Engineer: The target is an N-acetylmuramidase domain-containing protein from Alphaproteobacteria, possibly one domain of it: MDTSFKGAAARLKDIDIPRIGAEIGVGEDELHAFMQVQAAGSGFDASGRPKMLFEPHVFYRLLGKGAKRDAAVKAGLAYPKWGMQPYPRDCYPRLINAMAIDETAALMSASWGLTQILGENHRDTGYTSPQAMISAFMASEANHLEATVGLLVAWKV

The starting design is an 84-residue minibinder: MNIEQMLKVIQKKAERIIEDTFPGSDMHERAKKILKAAEKLQKKNDPKIRKELIKLMEEFIKKHIIPGFTPIQLKFPLFYLQSQ

This is the structural model for those sequences.
Amino acid sequence: MDTSFKGAAARLKDIDIPRIGAEIGVGEDELHAFMQVQAAGSGFDASGRPKMLFEPHVFYRLLGKGAKRDAAVKAGLAYPKWGMQPYPRDCYPRLINAMAIDETAALMSASWGLTQILGENHRDTGYTSPQAMISAFMASEANHLEATVGLLVAWKV
Amino acid sequence: MNIEQMLKVIQKKAERIIEDTFPGSDMHERAKKILKAAEKLQKKNDPKIRKELIKLMEEFIKKHIIPGFTPIQLKFPLFYLQSQ
């Protein structure tokens, strides 16, 4: 996977809201109400990468017992409980190091984009892999919102 | 989305927080209270219990703003409860 995490970084437009609502059968009023709660910022950082927080305790859980987890623990990239170490200002260096151990698990262990979707939930958003979800997230905030609505639909089931 | 479905979301998120934190930590103990209140509200749709759950969630989010785990995934359920 491309380690720049930079794509078109397109910002959400007002026309995207009714289009997305119609595509997934969610009312426009519900989508607007959700966006009012979430609309405080951008889905991209200052470098044009999706906003991201890497969660070492999730990485620990996803790797499971074995050589990969031992390596991640030794590298300070995984630990069993939330909050055992402070978060860095920029999480991308830790993510890239974690990807060298296990790319899919590392991507699943981070929260992504406008609504900070945890990568392990990618299937509930309608993506078959975290790589596919994150590639779409690099392109536009509209894709962040579509994934968010996908989660809301999945929660109704 | 209805209140029963939203309460299930709140319960699942609280359970994950409980599993991921040390017993006795502030985050762990607050998540347990949120879980209990959500379970009570699911059994009886009582405005008093709903206000208690809202207060617990507001305090949790205020104390524990950690992107990707708590503020966003609890903020929508909180917003939903406040709008009912």

How does it sit?

Analyst: Both the structures and the effects of mutations are inferred by computation, not measured. The binder's I17, T21, M27, I66 and F69 gather around target W82, whose backbone hydrogen-bonds to that of binder D20. In the binder's fourth helix, F76 and F79 cover a hydrophobic patch formed by target A33, F34, V37 and L152. Its first helix reaches target W155 and K156.

Engineer: Binder P67, in a loop, touches target L53, while Y80 in helix 4 has no stable contact. Are P67S and Y80F likely to make the binder stickier?

Analyst: Yes, it is predicted to be stickier, and this becomes the parent sequence. S67 meets target W82, and the neighboring G68 backbone hydrogen-bonds to target E55. F80 has no lasting contact. A more flexible loop may help, but the two mutations aren't separated.

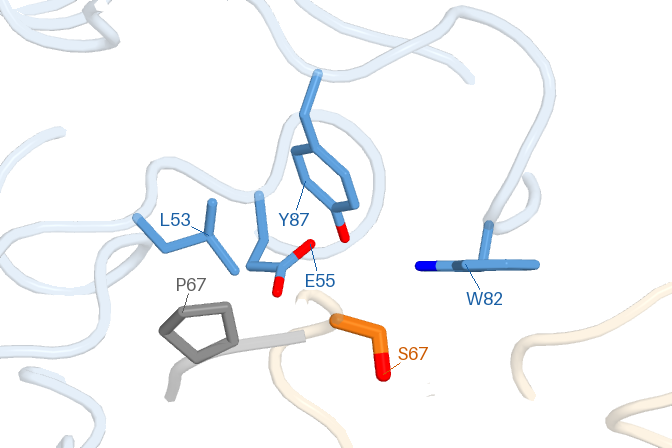
P67S near target L53, E55, W82 and Y87, with the old binder overlaid on the new pose, the old side chain gray, the new orange and target residues blue. Dashes in these pictures mark polar contacts in a single prediction; a bond that most other predictions lack is treated as absent in the text.

Engineer: Binder N2 has no regular partner on the target. Should I prioritize N2S?

Analyst: No, predicted binding falls, so the parent stays. S2 finds no partner either, and binder M6 loses target V157. The contacts don't explain how one leads to the other.

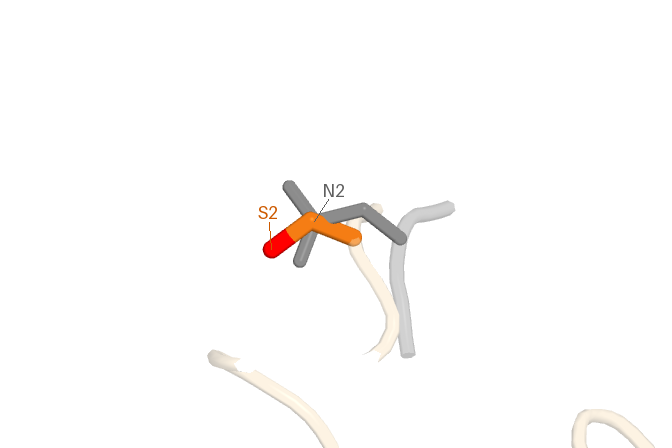
N2S, with no target residue close enough to draw.

Engineer: V9, in the binder's first helix, grazes target V157. Does V9W strengthen the hold?

Analyst: No, modelled binding gets weaker. W9 reaches target W155, but binder R16, I72 and Q73 lose target R61, T148 and W155, respectively. The large ring may crowd out existing contacts.

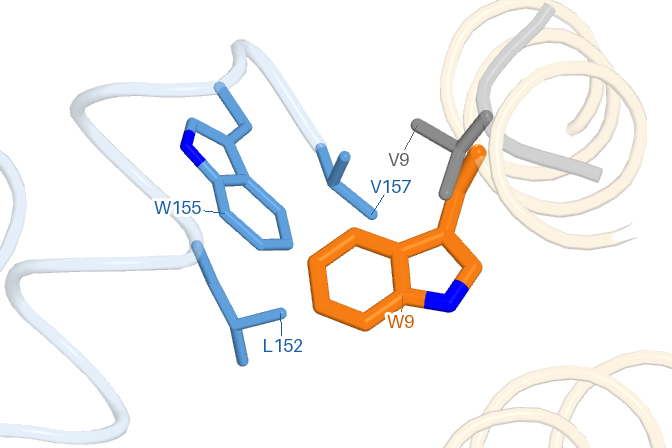
V9W beside target L152, W155 and V157.

Engineer: Binder F22 lies against target K81 and M84, while M27 in helix 2 and S67 touch target W82. Is the F22R, M27W, S67I design a weaker or stronger partner?

Analyst: Much weaker, the prediction suggests, with no reliable placement on the target. Arginine near target K81 could be repelled, or bulkier residues could crowd W82, but no single cause is isolated.

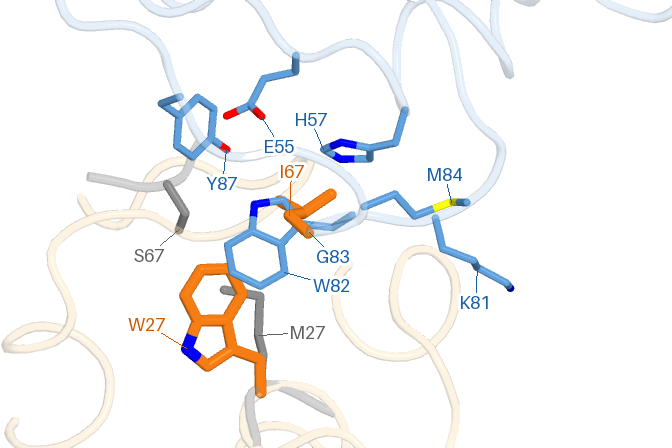
S67I and M27W overlaid on the earlier pose, near target K81, W82, M84 and Y87.

Engineer: In the binder's first helix, Q5 brushes target K156, and D20 contacts target H57 and W82. I72 in helix 4 sits among target F34, T148 and W155. How does Q5N, D20F, I72V fare against the parent?

Analyst: Far worse in the prediction, which can't settle on a binding mode. Phenylalanine may not fit at position 20, and valine may underfill the hydrophobic site at 72.

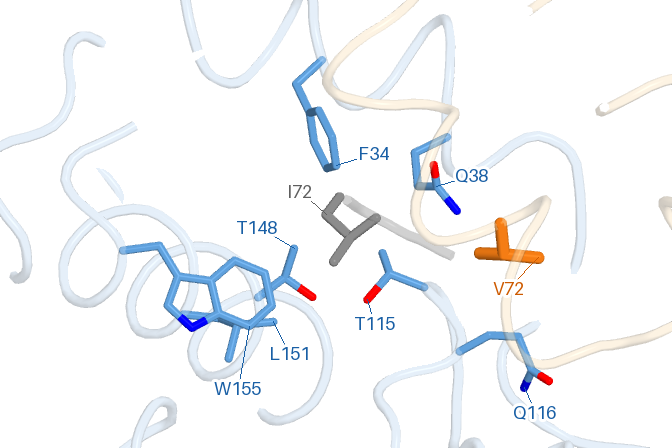
I72V overlaid on the earlier pose, among target F34, T148, L151 and W155.

Engineer: Binder K75 touches target Q38, and binder F76 touches target F34, L152 and V157. Are K75R and F76Y, together with D20F, likely to make it stickier?

Analyst: No, it is expected to be far less sticky, and its position is uncertain. The recurrence of D20F makes it a suspect, though burying tyrosine's hydroxyl in a nonpolar patch could also cost.

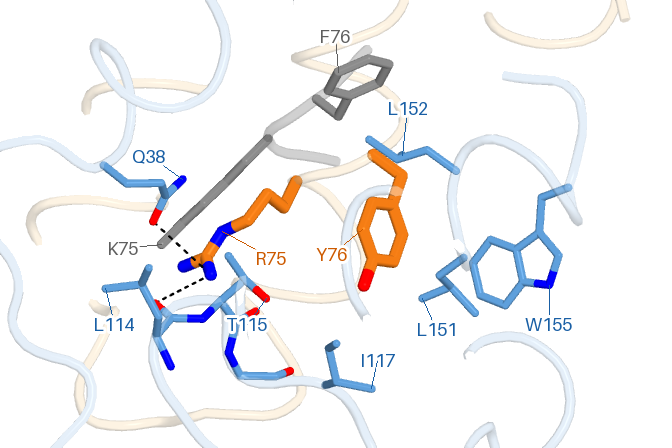
F76Y and K75R with target Q38, L151, L152 and W155.

Engineer: In the binder loop, G68 hydrogen-bonds to target E55, F69 contacts target H57 and W82, and P71 skims target Q116. Should I prioritize G68V, F69H, P71G?

Analyst: No, computed binding falls sharply, leaving no trustworthy pose. Glycine allows unusual backbone angles and proline restricts them, so replacing both may distort the loop. Histidine also makes position 69 more polar.

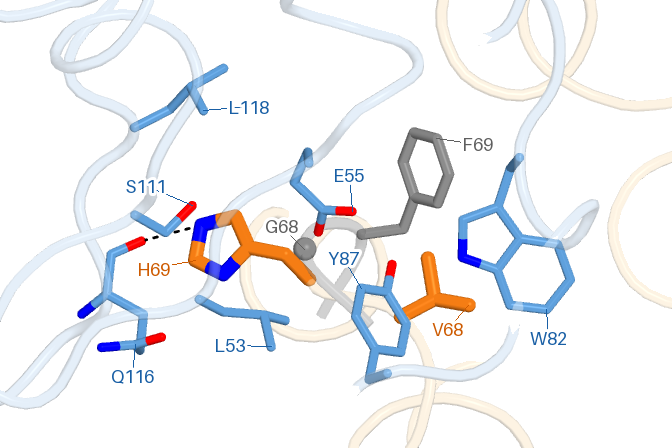
F69H and G68V with target L53, E55, W82 and Q116.

Engineer: Binder F79 covers target A33, F34 and V37. Does F79L strengthen the hold?

Analyst: No, predicted binding gets far weaker, and the binder no longer docks convincingly. Leucine is hydrophobic too, so this patch probably needs the ring's size or flat shape.

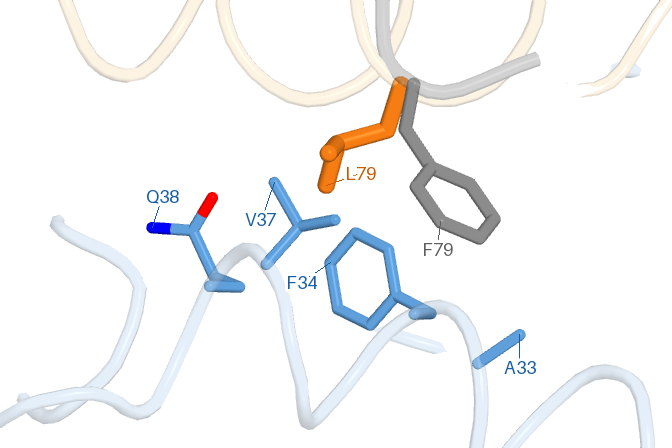
F79L overlaid on the earlier pose, beside target A33, F34, V37 and Q38.

Engineer: Binder Q73 touches target W155, K75 touches target Q38, and N2 remains unengaged. Is N2S, Q73D, K75Q a weaker or stronger partner?

Analyst: Stronger, by the prediction, and it becomes the parent sequence. D73 keeps target W155, and Q75 meets target F34. Binder Q5 hydrogen-bonds to the target K156 backbone, while I72 and F76 add target T115 and E30, respectively. Since N2S alone does worse, the helix 4 mutations plausibly help by seating that helix better.

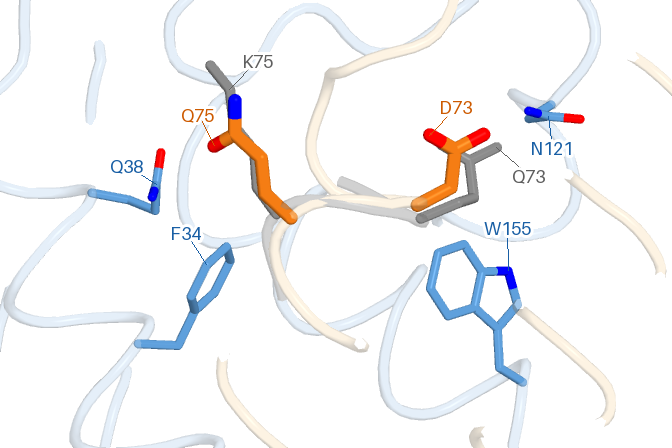
K75Q and Q73D near target F34, Q38 and W155.

Engineer: Binder F69 now rests on target W82, and F76 on target E30, L31, F34 and L152. How does F69R with F76L fare?

Analyst: It is predicted to fare worse. R69 keeps W82, adds target L53 and forms a salt bridge with target E55. L76 trades target E30 and L31 for W155. The binder shifts, and its S67, I72 and Q75 lose contacts, so disturbed packing may outweigh the salt bridge.

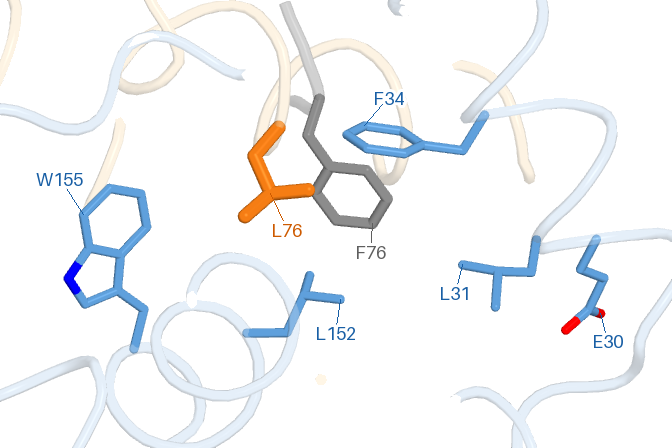
F76L among target E30, L31, F34, L152 and W155.

Engineer: E4, in the binder's first helix, makes no consistent contact. Is E4K likely to make it stickier?

Analyst: No, predicted binding is about unchanged, and the parent keeps E4. Lysine doesn't engage the target either, which probably explains why the charge reversal matters little.

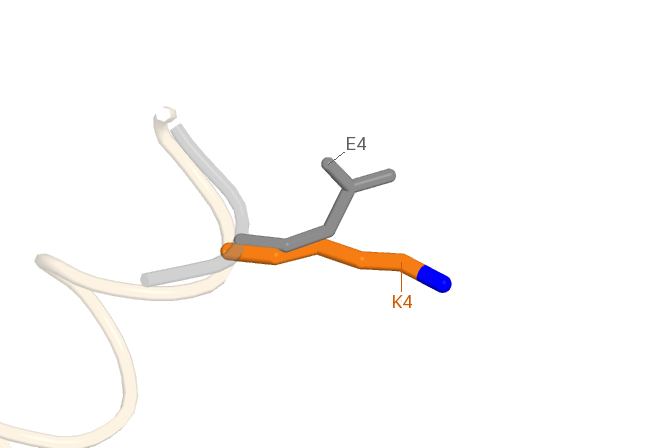
E4K, with no target residue near enough to show.

Engineer: Binder Q5 bonds to target K156, F22 contacts target K81 and M84, and I72 nestles among target F34, T115, T148, L151 and L152. Should I prioritize Q5H, F22D, I72L?

Analyst: No, expected binding drops steeply, with no dependable arrangement. Aspartate removes an aromatic surface, leucine branches differently from isoleucine, and histidine may miss the hydrogen bond. Any of these could contribute.

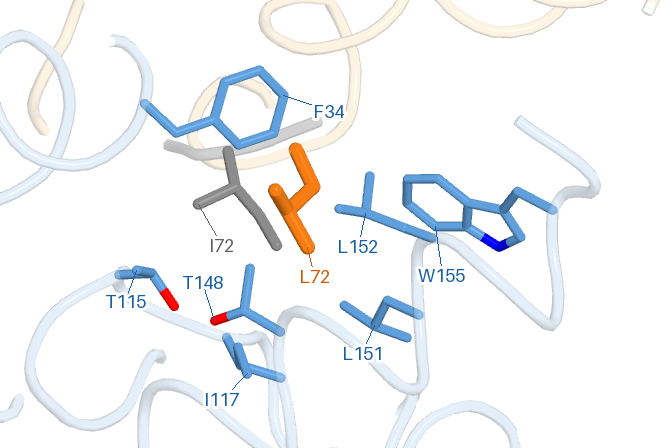
I72L among target F34, T115, T148, L151 and L152.

Engineer: Binder F80 now touches target E30. Does F80R strengthen the hold?

Analyst: No, modelled binding weakens. Rather than pairing with E30, arginine contacts target V157 and hydrogen-bonds to its backbone. Other contacts form, but binder Q5 loses its bond to target K156, and F76 loses target E30 and L31. Those losses may outweigh the gains.

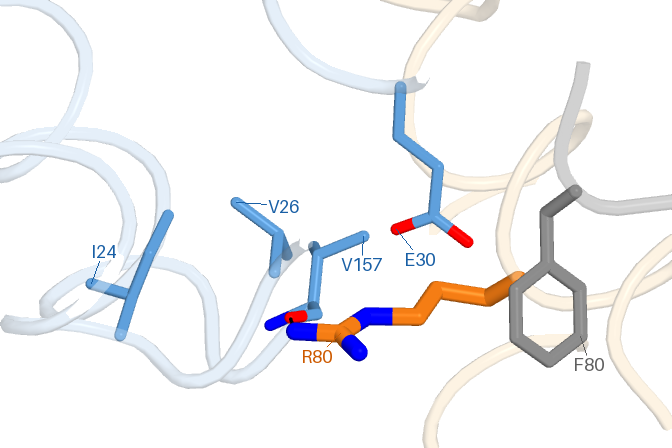
F80R near target E30 and V157.

Engineer: The backbones of binder M1, E19 and D20 hydrogen-bond to target E28, K81 and W82, respectively. M1 also touches target L152 and K156, and D20 target H57. Is M1Q, E19K, D20A a weaker or stronger partner?

Analyst: Far weaker, as computed, with no credible docking. Backbone bonds can survive substitution, so charge may matter more: removing acids and adding lysine could be unfavorable near target R61 and K81. Lost methionine packing is another possibility.

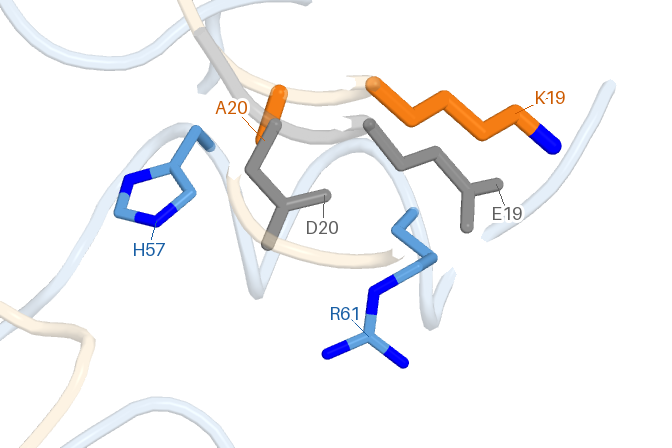
D20A and E19K with target H57 and R61.

Engineer: Binder I66, in the loop before helix 4, makes only glancing contact with target Y87. How does I66P fare?

Analyst: Far better in the prediction, and it becomes the parent sequence. P66 fits against target L53 and Y87, and the G68 backbone bonds to target K51. Binder I17 and F60 meet target W82 as S67 and F69 leave it. Proline may hold the loop in a shape that suits this surface.

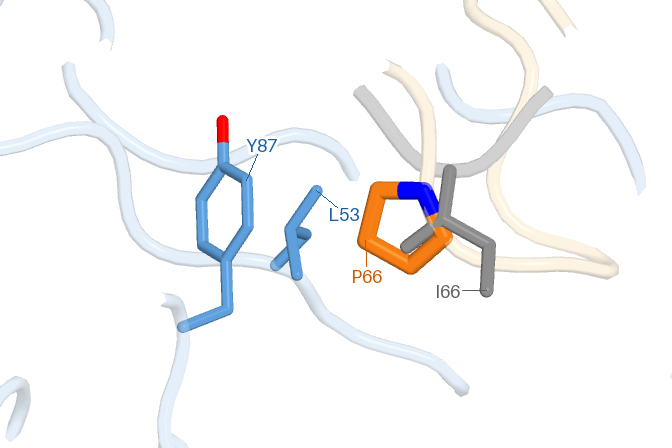
I66P beside target L53 and Y87.

Engineer: Which design is best overall?

Analyst: That one, carrying N2S, I66P, P67S, Q73D, K75Q and Y80F. It is predicted to bind far better than the start, with a confidently modelled interface: MSIEQMLKVIQKKAERIIEDTFPGSDMHERAKKILKAAEKLQKKNDPKIRKELIKLMEEFIKKHIPSGFTPIDLQFPLFFLQSQ

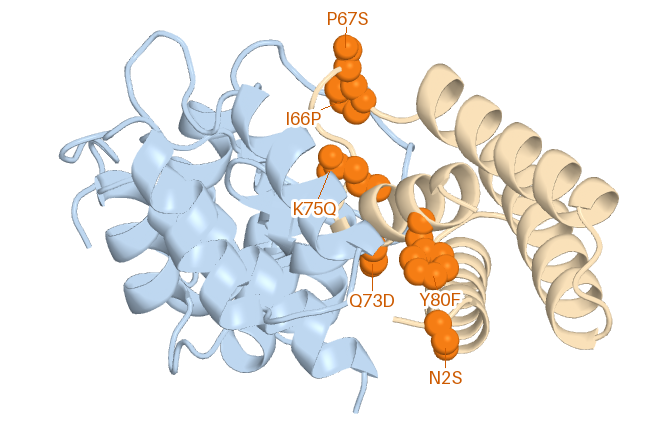
The final complex, with the target pale blue, the binder pale orange and side chains that differ from the start as orange spheres.

Engineer: What does this target want from a binder?

Analyst: The predictions favor well-fitted hydrophobic side chains around target F34: binder I72, F76 and F79, with F80 alongside. Leucine at 79 and arginine at 80 each do worse on their own, as does tryptophan at 9. They favor proline at 66 against target L53 and Y87, in a loop that keeps G68 and F69. Around target K81, W82 and M84, they favor nonpolar binder I17, F22, M27 and F60, with acidic E19 and D20 nearby. Binder S67, D73 and Q75 are supported only in combination, and the preferences at most other positions rest on contacts or grouped mutations. Overall, the predictions argue against adding bulk to fitted sites or trading aromatic packing for charge, even when a new salt bridge or hydrogen bond forms.